# Substitutions in a nanobody against a Dyella GFA family protein

The target is a GFA family protein from Dyella: MEYHARCHCSRVHFSFRSTEITSGKRCNCSLCIRRGAVLSPDYIMDADFTPHVDESDLAVYLWNDEVMRHYSCKACGIYIYGAVADEDGKDRYRVNLGCVDGLAALELDITIVDGKALPLADGS

The starting nanobody, numbered sequentially along its chain: QVQLQESGGGLVQAGGSLRLSCAASGSIVSKNPTTWYRQAPGKQREWVATMTRSGRIGYASSVEGRFTLSRDNAKNTVYLQMNSLKPEDTAVYYCNLYEGGTQYWGQGTQVTVSS

This is the structural model for those sequences.
């Protein structure tokens, strides 16, 4: 299926292909709990992901060994997605489902991921 | 206060073309992303295309290669050129723009594609 997403102020848009989204994830690590987003249950691969955004409208936050890049809209502050490079240097994406048009993210079957149990620098 | 007005809709045969316009009050088209959505009866509103502030353009896969988004900053107007129209393109088309904390929508223009 093709999904379309945007931040609140519409400066950031993106599209992706995925199987039908019927579930979501929330992580309890120190970053994710403060962010409060319902995340896509799986990574979206680079071939299935298309940003429609000026890079100057994105803020990037690097945390925990700087492997994951966390993107937000500079203007409205909405968290958009996290990106991690694979072995070939291509990104894969964890999407904020609250940005997805026509998707009631809080009505999904939401699983809590124990991010505090992962080997992270700050133990979150 | 921003006002948006869509125009250029109508009835067209399959394979035909239409050009939609979205005229905005004020000089805001060059400063803000401009987006087209469409809504068919009984369906959710569907994203069609977005132009970013710098002029980068994204299209829904269902229209890519057939629709072309452009703007004329001097006229504060965005255009959606729709070619190779199909019956499934039948919808009310809306333009949308965010300015100063407010989402602005036009009243819509009907596009009907007959087989």
């Amino acid at each position: 299926m093709e999904y379309h997403a945007r931040c609140h102020c519409s400066r950031v848009h993106f599209s992706f292909r995925s199987t039908e989204i019927t579930s979501g994830k929330r992580c309890n690590c120190s970053l994710c709990i403060r962010r409060g987003a319902v995340l896509s249950p799986d990574y979206i691969m680079d071939a299935d992901f298309t940003p429609h955004v000026d890079e100057s409208d994105l803020a990037v936050y690097l945390w925990n060994d700087e492997v994951m890049r966390h993107y937000s809209c500079k203007a409205c502050g909405i968290y958009i997605y996290g990106a991690v490079a694979d072995e070939d240097g291509k990104d894969r994406y964890r999407v904020n489902l609250g940005c997805v048009d026509g998707l009631a993210a809080l009505e999904l079957d939401i699983t809590i991921v124990d991010g505090k149990a992962l080997p992270l620098a700050d133990g979150s | 206060q921003v006002q948006l007005q869509e125009s250029g809709g109508g009835l067209v045969q399959a394979g035909g073309s239409l050009r939609l316009s979205c005229a905005a009050s004020g000089s805001i088209v060059s400063k803000n992303p401009t987006t087209w959505y469409r809504q068919a009866p009984g369906k959710q509103r569907e994203w069609v295309a977005t132009m970013t502030r710098s002029g980068r353009i994204g299209y829904a896969s269902s229209v890519e290669g057939r629709f072309t988004l452009s703007r004329d900053n001097a006229k504060n107007t965005v255009y959606l050129q729709m070619n190779s129209l199909k019956p499934e393109d039948t919808a009310v088309y809306y333009c949308n723009l965010y300015e100063g904390g407010t989402q602005y929508w036009g009243q819509g223009t009907q596009v009907t594609v007959s087989s």

All structures and binding effects here are predictions; none are measured.

## Trial 1

The substitutions are P33→K + Y98→K + Q103→L. In CDR1, P33 rests against target S10 and R11. In CDR3, Y98 touches target C9, and Q103 hydrogen-bonds to target S10 and the H8 backbone. Might this variant be expected to bind more poorly?

Yes, far more poorly, and no reliable pose emerges. Two lysines near target R11 may be repelled, and leucine cannot make glutamine's hydrogen bonds.

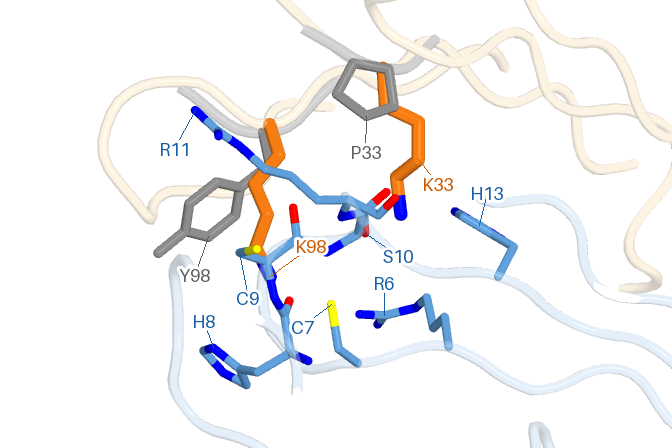
P33→K and Y98→K overlaid on the earlier pose near target C9, S10 and R11, with old side chains gray, new ones orange and target residues blue. In every panel, a dashed line is a polar contact in that particular model; the text follows the consensus of the predictions, so the two can differ.

## Trial 2

Next comes P33→M + R53→F + S54→Q. P33 contacts target S10 and R11. In CDR2, R53 lies against target R11 and salt-bridges target D57, while both R53 and S54 hydrogen-bond to target D54. Is this bad news for predicted binding?

Yes, it suffers badly, and the placement becomes uncertain. Losing the salt bridge, serine's hydroxyl or proline's rigidity could each contribute.

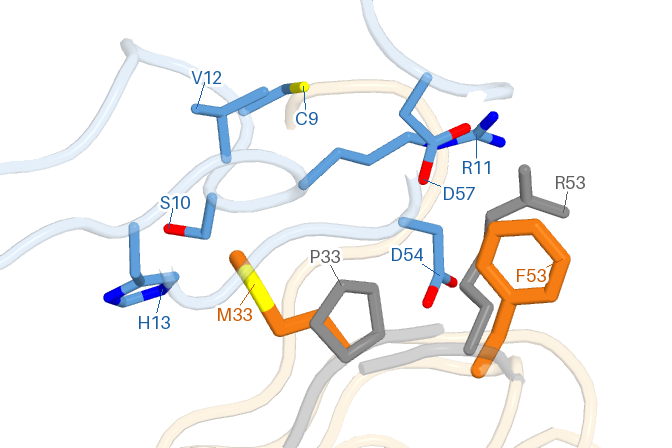
R53→F and P33→M overlaid on the earlier pose near target R11, D54 and D57.

## Trial 3

Binder S54 hydrogen-bonds to target D54 through both backbone and side chain. Is predicted binding improved by S54→D?

It appears not; it worsens greatly, with no dependable pose. A hydrogen-bond donor becomes a negative charge facing another aspartate, so repulsion is the likely cause.

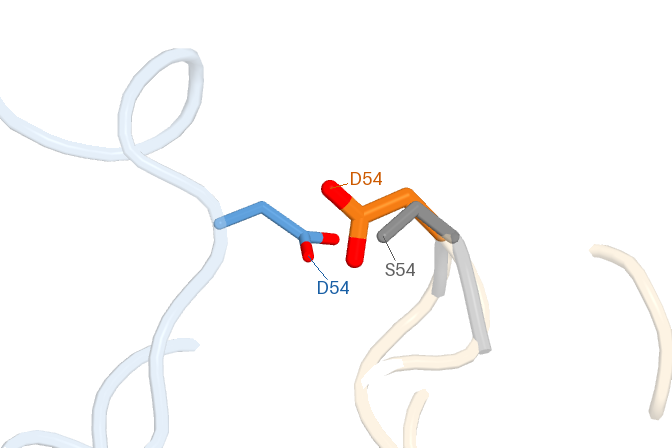
S54→D overlaid on the earlier pose beside target D54.

## Trial 4

Consider N32→G + Y98→V + G100→E. Y98 touches target C9; N32 in CDR1 and G100 in CDR3 have no consistent contacts. Should we expect poorer binding?

No; it should bind better, and this becomes the baseline. V98 packs against target S10 and R11, G32 grazes R11, and the backbones of E100 and K31 hydrogen-bond to it, while R53 stops packing there. Binder T35 gains a hydrogen bond to target H13. The loops may fit better around R11, though no single substitution can be credited.

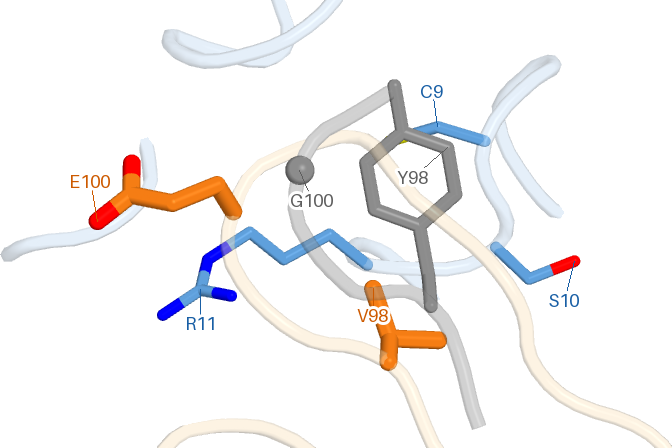
Y98→V and G100→E near target C9, S10 and R11, with the old binder overlaid on the new pose.

## Trial 5

In the baseline, T52 in CDR2 packs against target H52 and V53 and hydrogen-bonds to target D54. E100's backbone binds target R11, and G101 in CDR3 skims target C9 and A75. Does T52→S + E100→D + G101→L spell trouble for predicted binding?

Yes, it falls sharply. S52 keeps the hydrogen bond but loses H52, and D100 only brushes R11. L101 packs against target C9, A75 and C76, which apparently does not compensate.

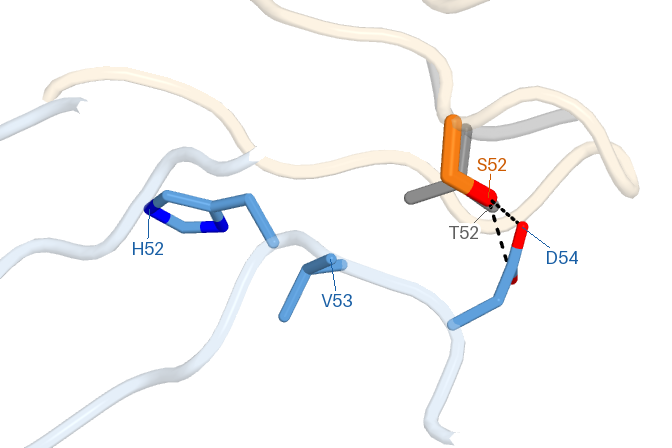
T52→S beside target H52, V53 and D54.

## Trial 6

Take G32→D + R53→L + E100→S. G32 grazes target R11, which E100's backbone binds. R53 sits near R11 and hydrogen-bonds to target D54 and S56. Is the binder predicted to improve?

It appears not; it is far worse and cannot be placed reliably. Leucine cannot hydrogen-bond to S56, and replacing glycine may strain CDR1.

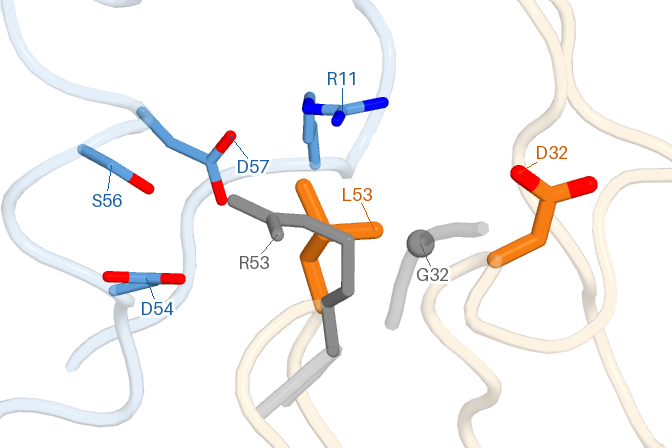
R53→L and G32→D near target R11, D54 and S56.

## Trial 7

Binder V98 nestles against target S10 and R11. Might V98→F be expected to weaken binding?

Yes, greatly, leaving no convincing pose. The ring probably crowds this spot. The starting design accommodates tyrosine here, so the limit may depend on the surrounding loops.

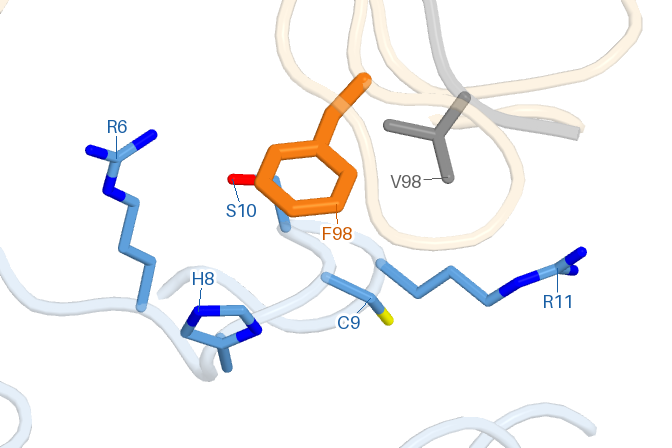
V98→F near target C9, S10 and R11.

## Trial 8

Binder G101 makes only glancing contact with target C9 and A75. Is G101→T bad news for predicted binding?

No, good news: it rises, and T101 joins the baseline. Threonine packs against both residues, and binder T52 adds packing against target D54. A compact side chain plausibly fills space that glycine leaves empty.

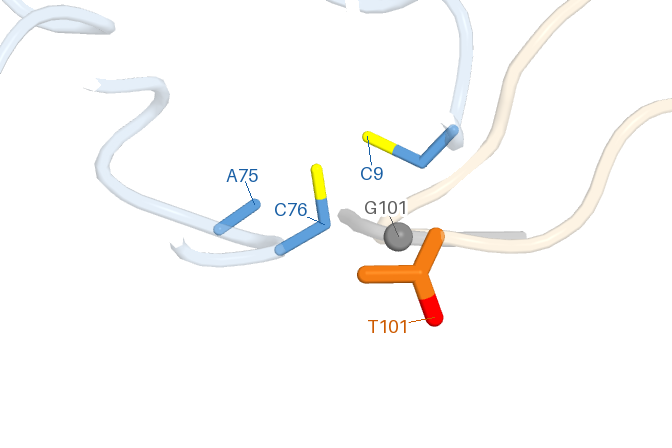
G101→T beside target C9, A75 and C76.

## Trial 9

Binder R53 hydrogen-bonds to target S56 and, through its backbone, to target D54, but lies near the like-charged target R11. Does R53→A improve the prediction?

It appears not; modelled binding worsens. A53 only grazes D54, binder T35 loses its hydrogen bond to target H13, and binder T52 leaves target H52. Here the losses seem to outweigh any relief from repulsion.

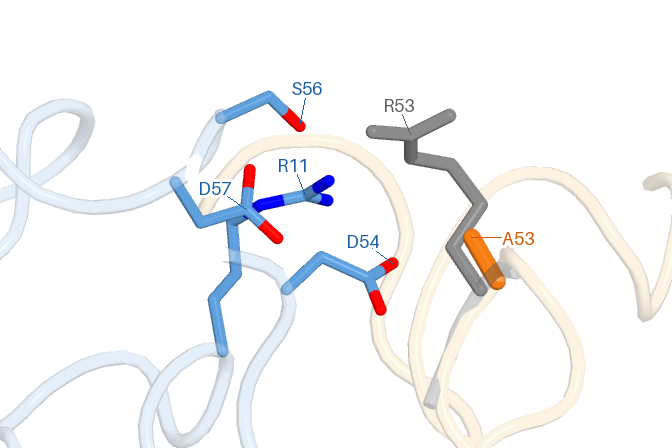
R53→A near target R11, D54 and S56.

## Trial 10

Now take K31→D + R53→A + R56→K. K31 in CDR1 binds target R11 through its backbone, R53 bonds to target D54 and S56, and R56 in CDR2 rests on target P51. Is poorer binding expected?

No; it should bind better, and all three enter the baseline. D31 keeps the backbone bond and adds a salt bridge to R11. A53 retains the backbone bond to D54, K56 touches the target only lightly, and binder T35 loses its hydrogen bond. Since R53→A alone hurts, its companions apparently make the difference, most plausibly the charge reversal at 31.

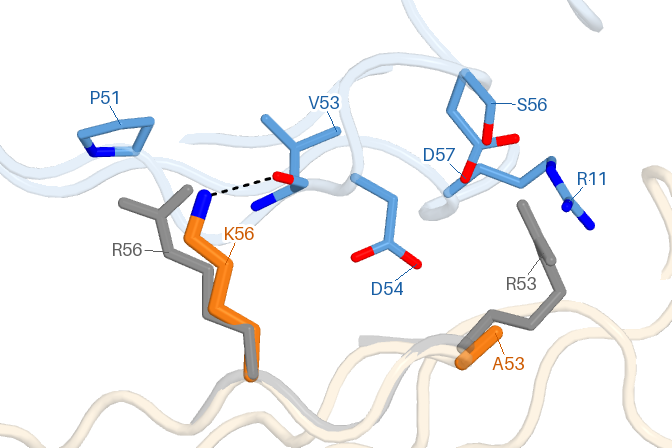
R53→A and R56→K near target R11, P51, V53 and D54.

## Trial 11

D31 salt-bridges target R11, P33 packs against it, and N96 in CDR3 brushes target S10. Does D31→E + P33→S + N96→Y harm predicted binding?

Yes, severely, and the pose becomes unreliable. Glutamate preserves the charge, but its extra reach, the loss of proline or tyrosine's bulk could spoil the fit.

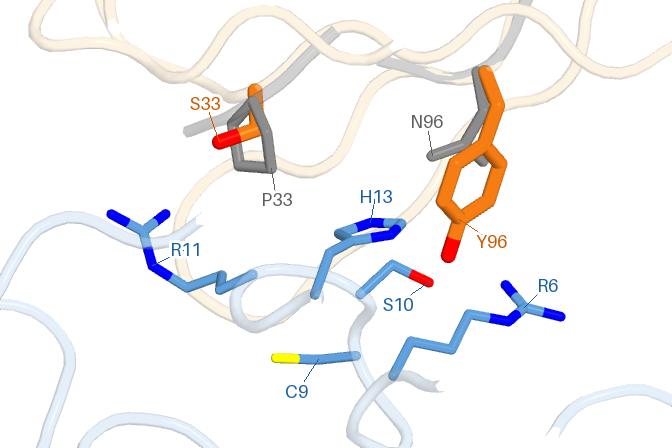
P33→S and N96→Y overlaid on the earlier pose near target S10 and R11.

## Trial 12

T35 in CDR1 lies against target H13, N96 skims target S10, and E100's backbone binds target R11. Is predicted binding improved by T35→L + N96→S + E100→D?

It appears not; it declines. L35 and D100 preserve those contacts, but S96 loses touch. Binder T50 leaves H13, and binder Q103 loses target H8 and C9, suggesting that the substitutions displace their neighbours.

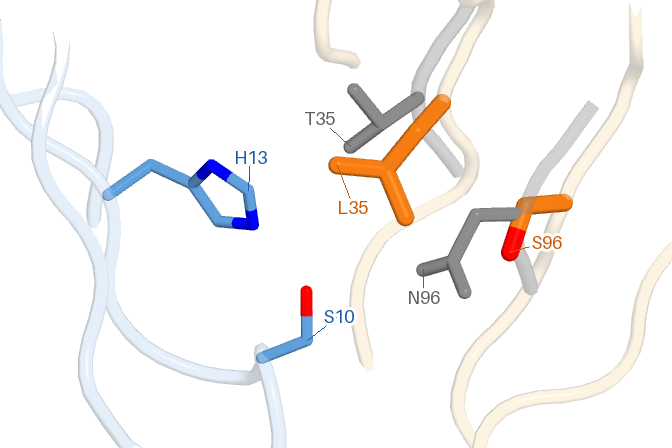
T35→L and N96→S near target S10 and H13.

## Trial 13

P33 packs against target R11, T35 against target H13, and T52 against target V53 and D54, also hydrogen-bonding to D54. Might P33→A + T35→A + T52→V be expected to bind more poorly?

Yes, much more poorly. A33 makes only faint contact, A35 loses H13, and V52 packs but has no hydroxyl to bond with. Binder D31 and E100 lose their bonds to R11. New hydrogen bonds, from binder Y37 to target R6 and binder T50 to H13, seem insufficient to compensate.

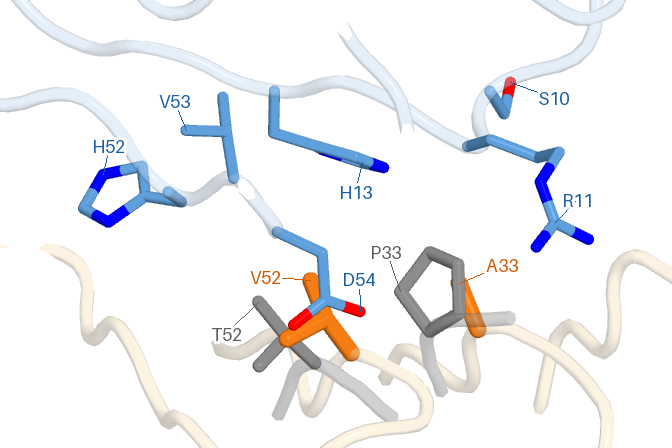
T52→V and P33→A near target S10, R11, V53 and D54.

## Trial 14

N96 grazes target S10, V98 packs against target S10 and R11, and T101 against target C9 and A75. Is N96→D + V98→D + T101→D bad news for predicted binding?

Yes, it drops steeply, with no trustworthy pose. Despite R11's positive charge, three clustered aspartates probably repel one another and are costly to bury.

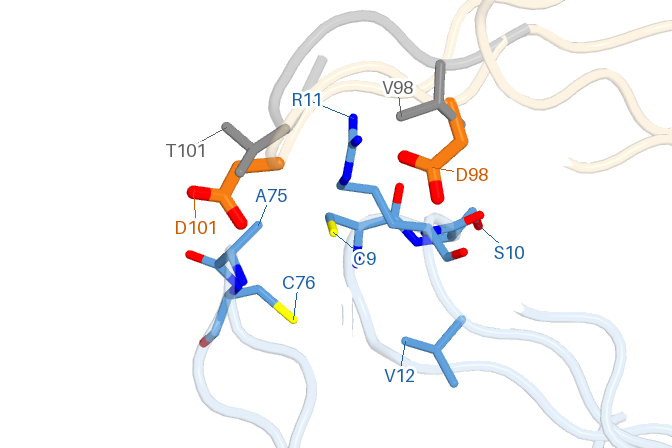
V98→D and T101→D overlaid on the earlier pose near target C9, R11 and A75.

## Trial 15

D31 salt-bridges target R11, T35 contacts target H13, and N96 lightly touches target S10. Does D31→Q + T35→Q + N96→H improve the prediction?

It appears not; modelled binding weakens. Q35 and H96 keep similar contacts, but neutral Q31 only skims R11. Binder T50 leaves H13, and binder Q103 loses its hydrogen bond to S10. The missing salt bridge is a likely contributor.

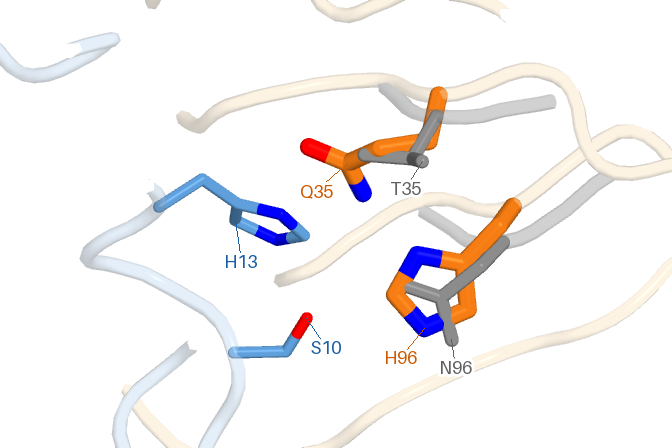
T35→Q and N96→H near target S10 and H13.

## Trial 16

S54 hydrogen-bonds to target D54, T101 packs against target C9 and A75, and Q103 hydrogen-bonds to target R6, S10 and the H8 backbone. Should S54→F + T101→S + Q103→Y be expected to weaken binding?

Yes, greatly, and no clear pose is found. Aromatic rings probably disrupt two hydrogen-bonding sites, while serine offers less packing surface than threonine.

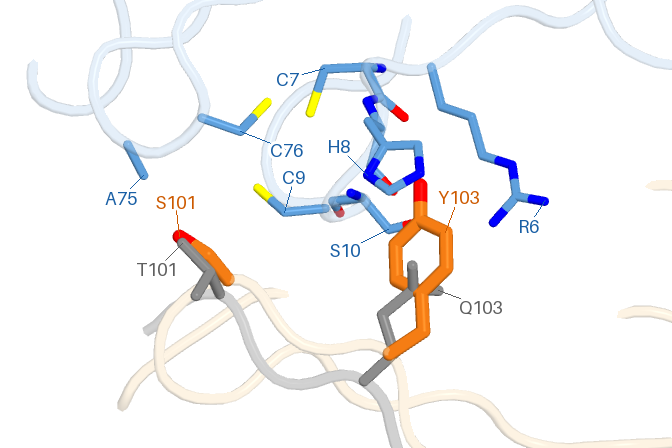
Q103→Y and T101→S overlaid on the earlier pose near target R6, C9, S10 and A75.

## Trial 17

G58 in CDR2 makes slight contact with target H52. Is G58→N bad news for predicted binding?

Yes, it suffers. N58 packs against H52 and hydrogen-bonds to it, while binder T50 loses target H13. These contacts do not clearly explain the decline.

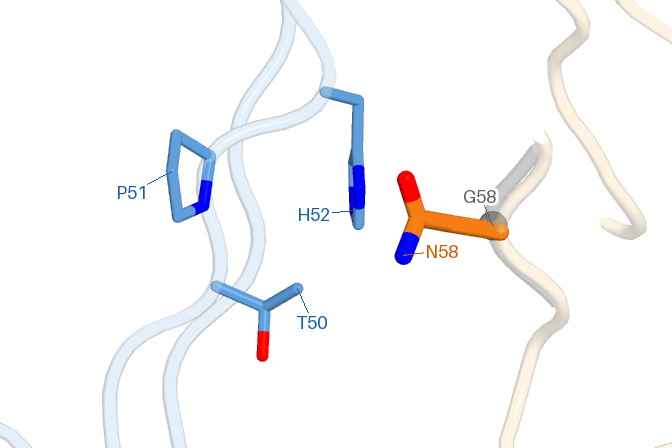
G58→N near target T50, P51 and H52.

## What the predictions favor

The best design comes from trial 10 and carries K31→D + N32→G + R53→A + R56→K + Y98→V + G100→E + G101→T. It is predicted to bind far better than the start, with a confidently modelled interface.

Its sequence is: QVQLQESGGGLVQAGGSLRLSCAASGSIVSDGPTTWYRQAPGKQREWVATMTASGKIGYASSVEGRFTLSRDNAKNTVYLQMNSLKPEDTAVYYCNLVEETTQYWGQGTQVTVSS

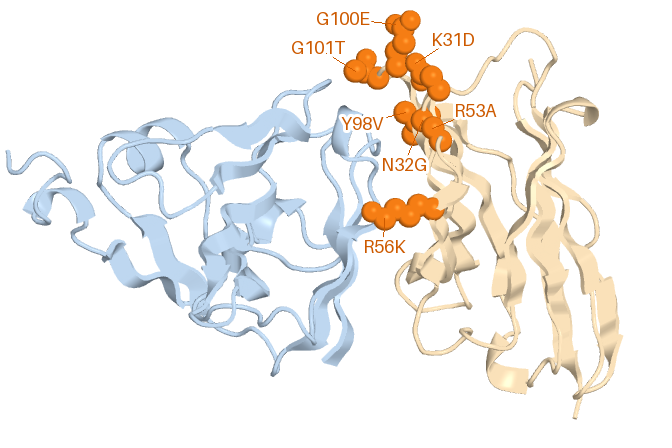
The final complex, with the target pale blue, the binder pale orange and side chains that differ from the start as orange spheres.

Around target R11, the predictions favor binder aspartate at 31, proline at 33, compact valine at 98 and a backbone hydrogen bond from E100. Beside target C9 and A75, they favor threonine at 101, with Q103 hydrogen-bonding to target R6, H8 and S10.

At target D54, they favor small hydroxyl side chains, binder T52 and S54, supported by the A53 backbone. Binder T35 and T50 pack against target H13. Framework W47 covers target H4 and H52, and framework S61 bonds to target E2, though neither is varied.

Single substitutions argue against aspartate at binder position 54, phenylalanine at 98, asparagine at 58 and removing R53 on its own. Grouped substitutions warn less specifically against replacing P33, clustering acids in CDR3 and trading hydrogen-bonding side chains for hydrophobic bulk.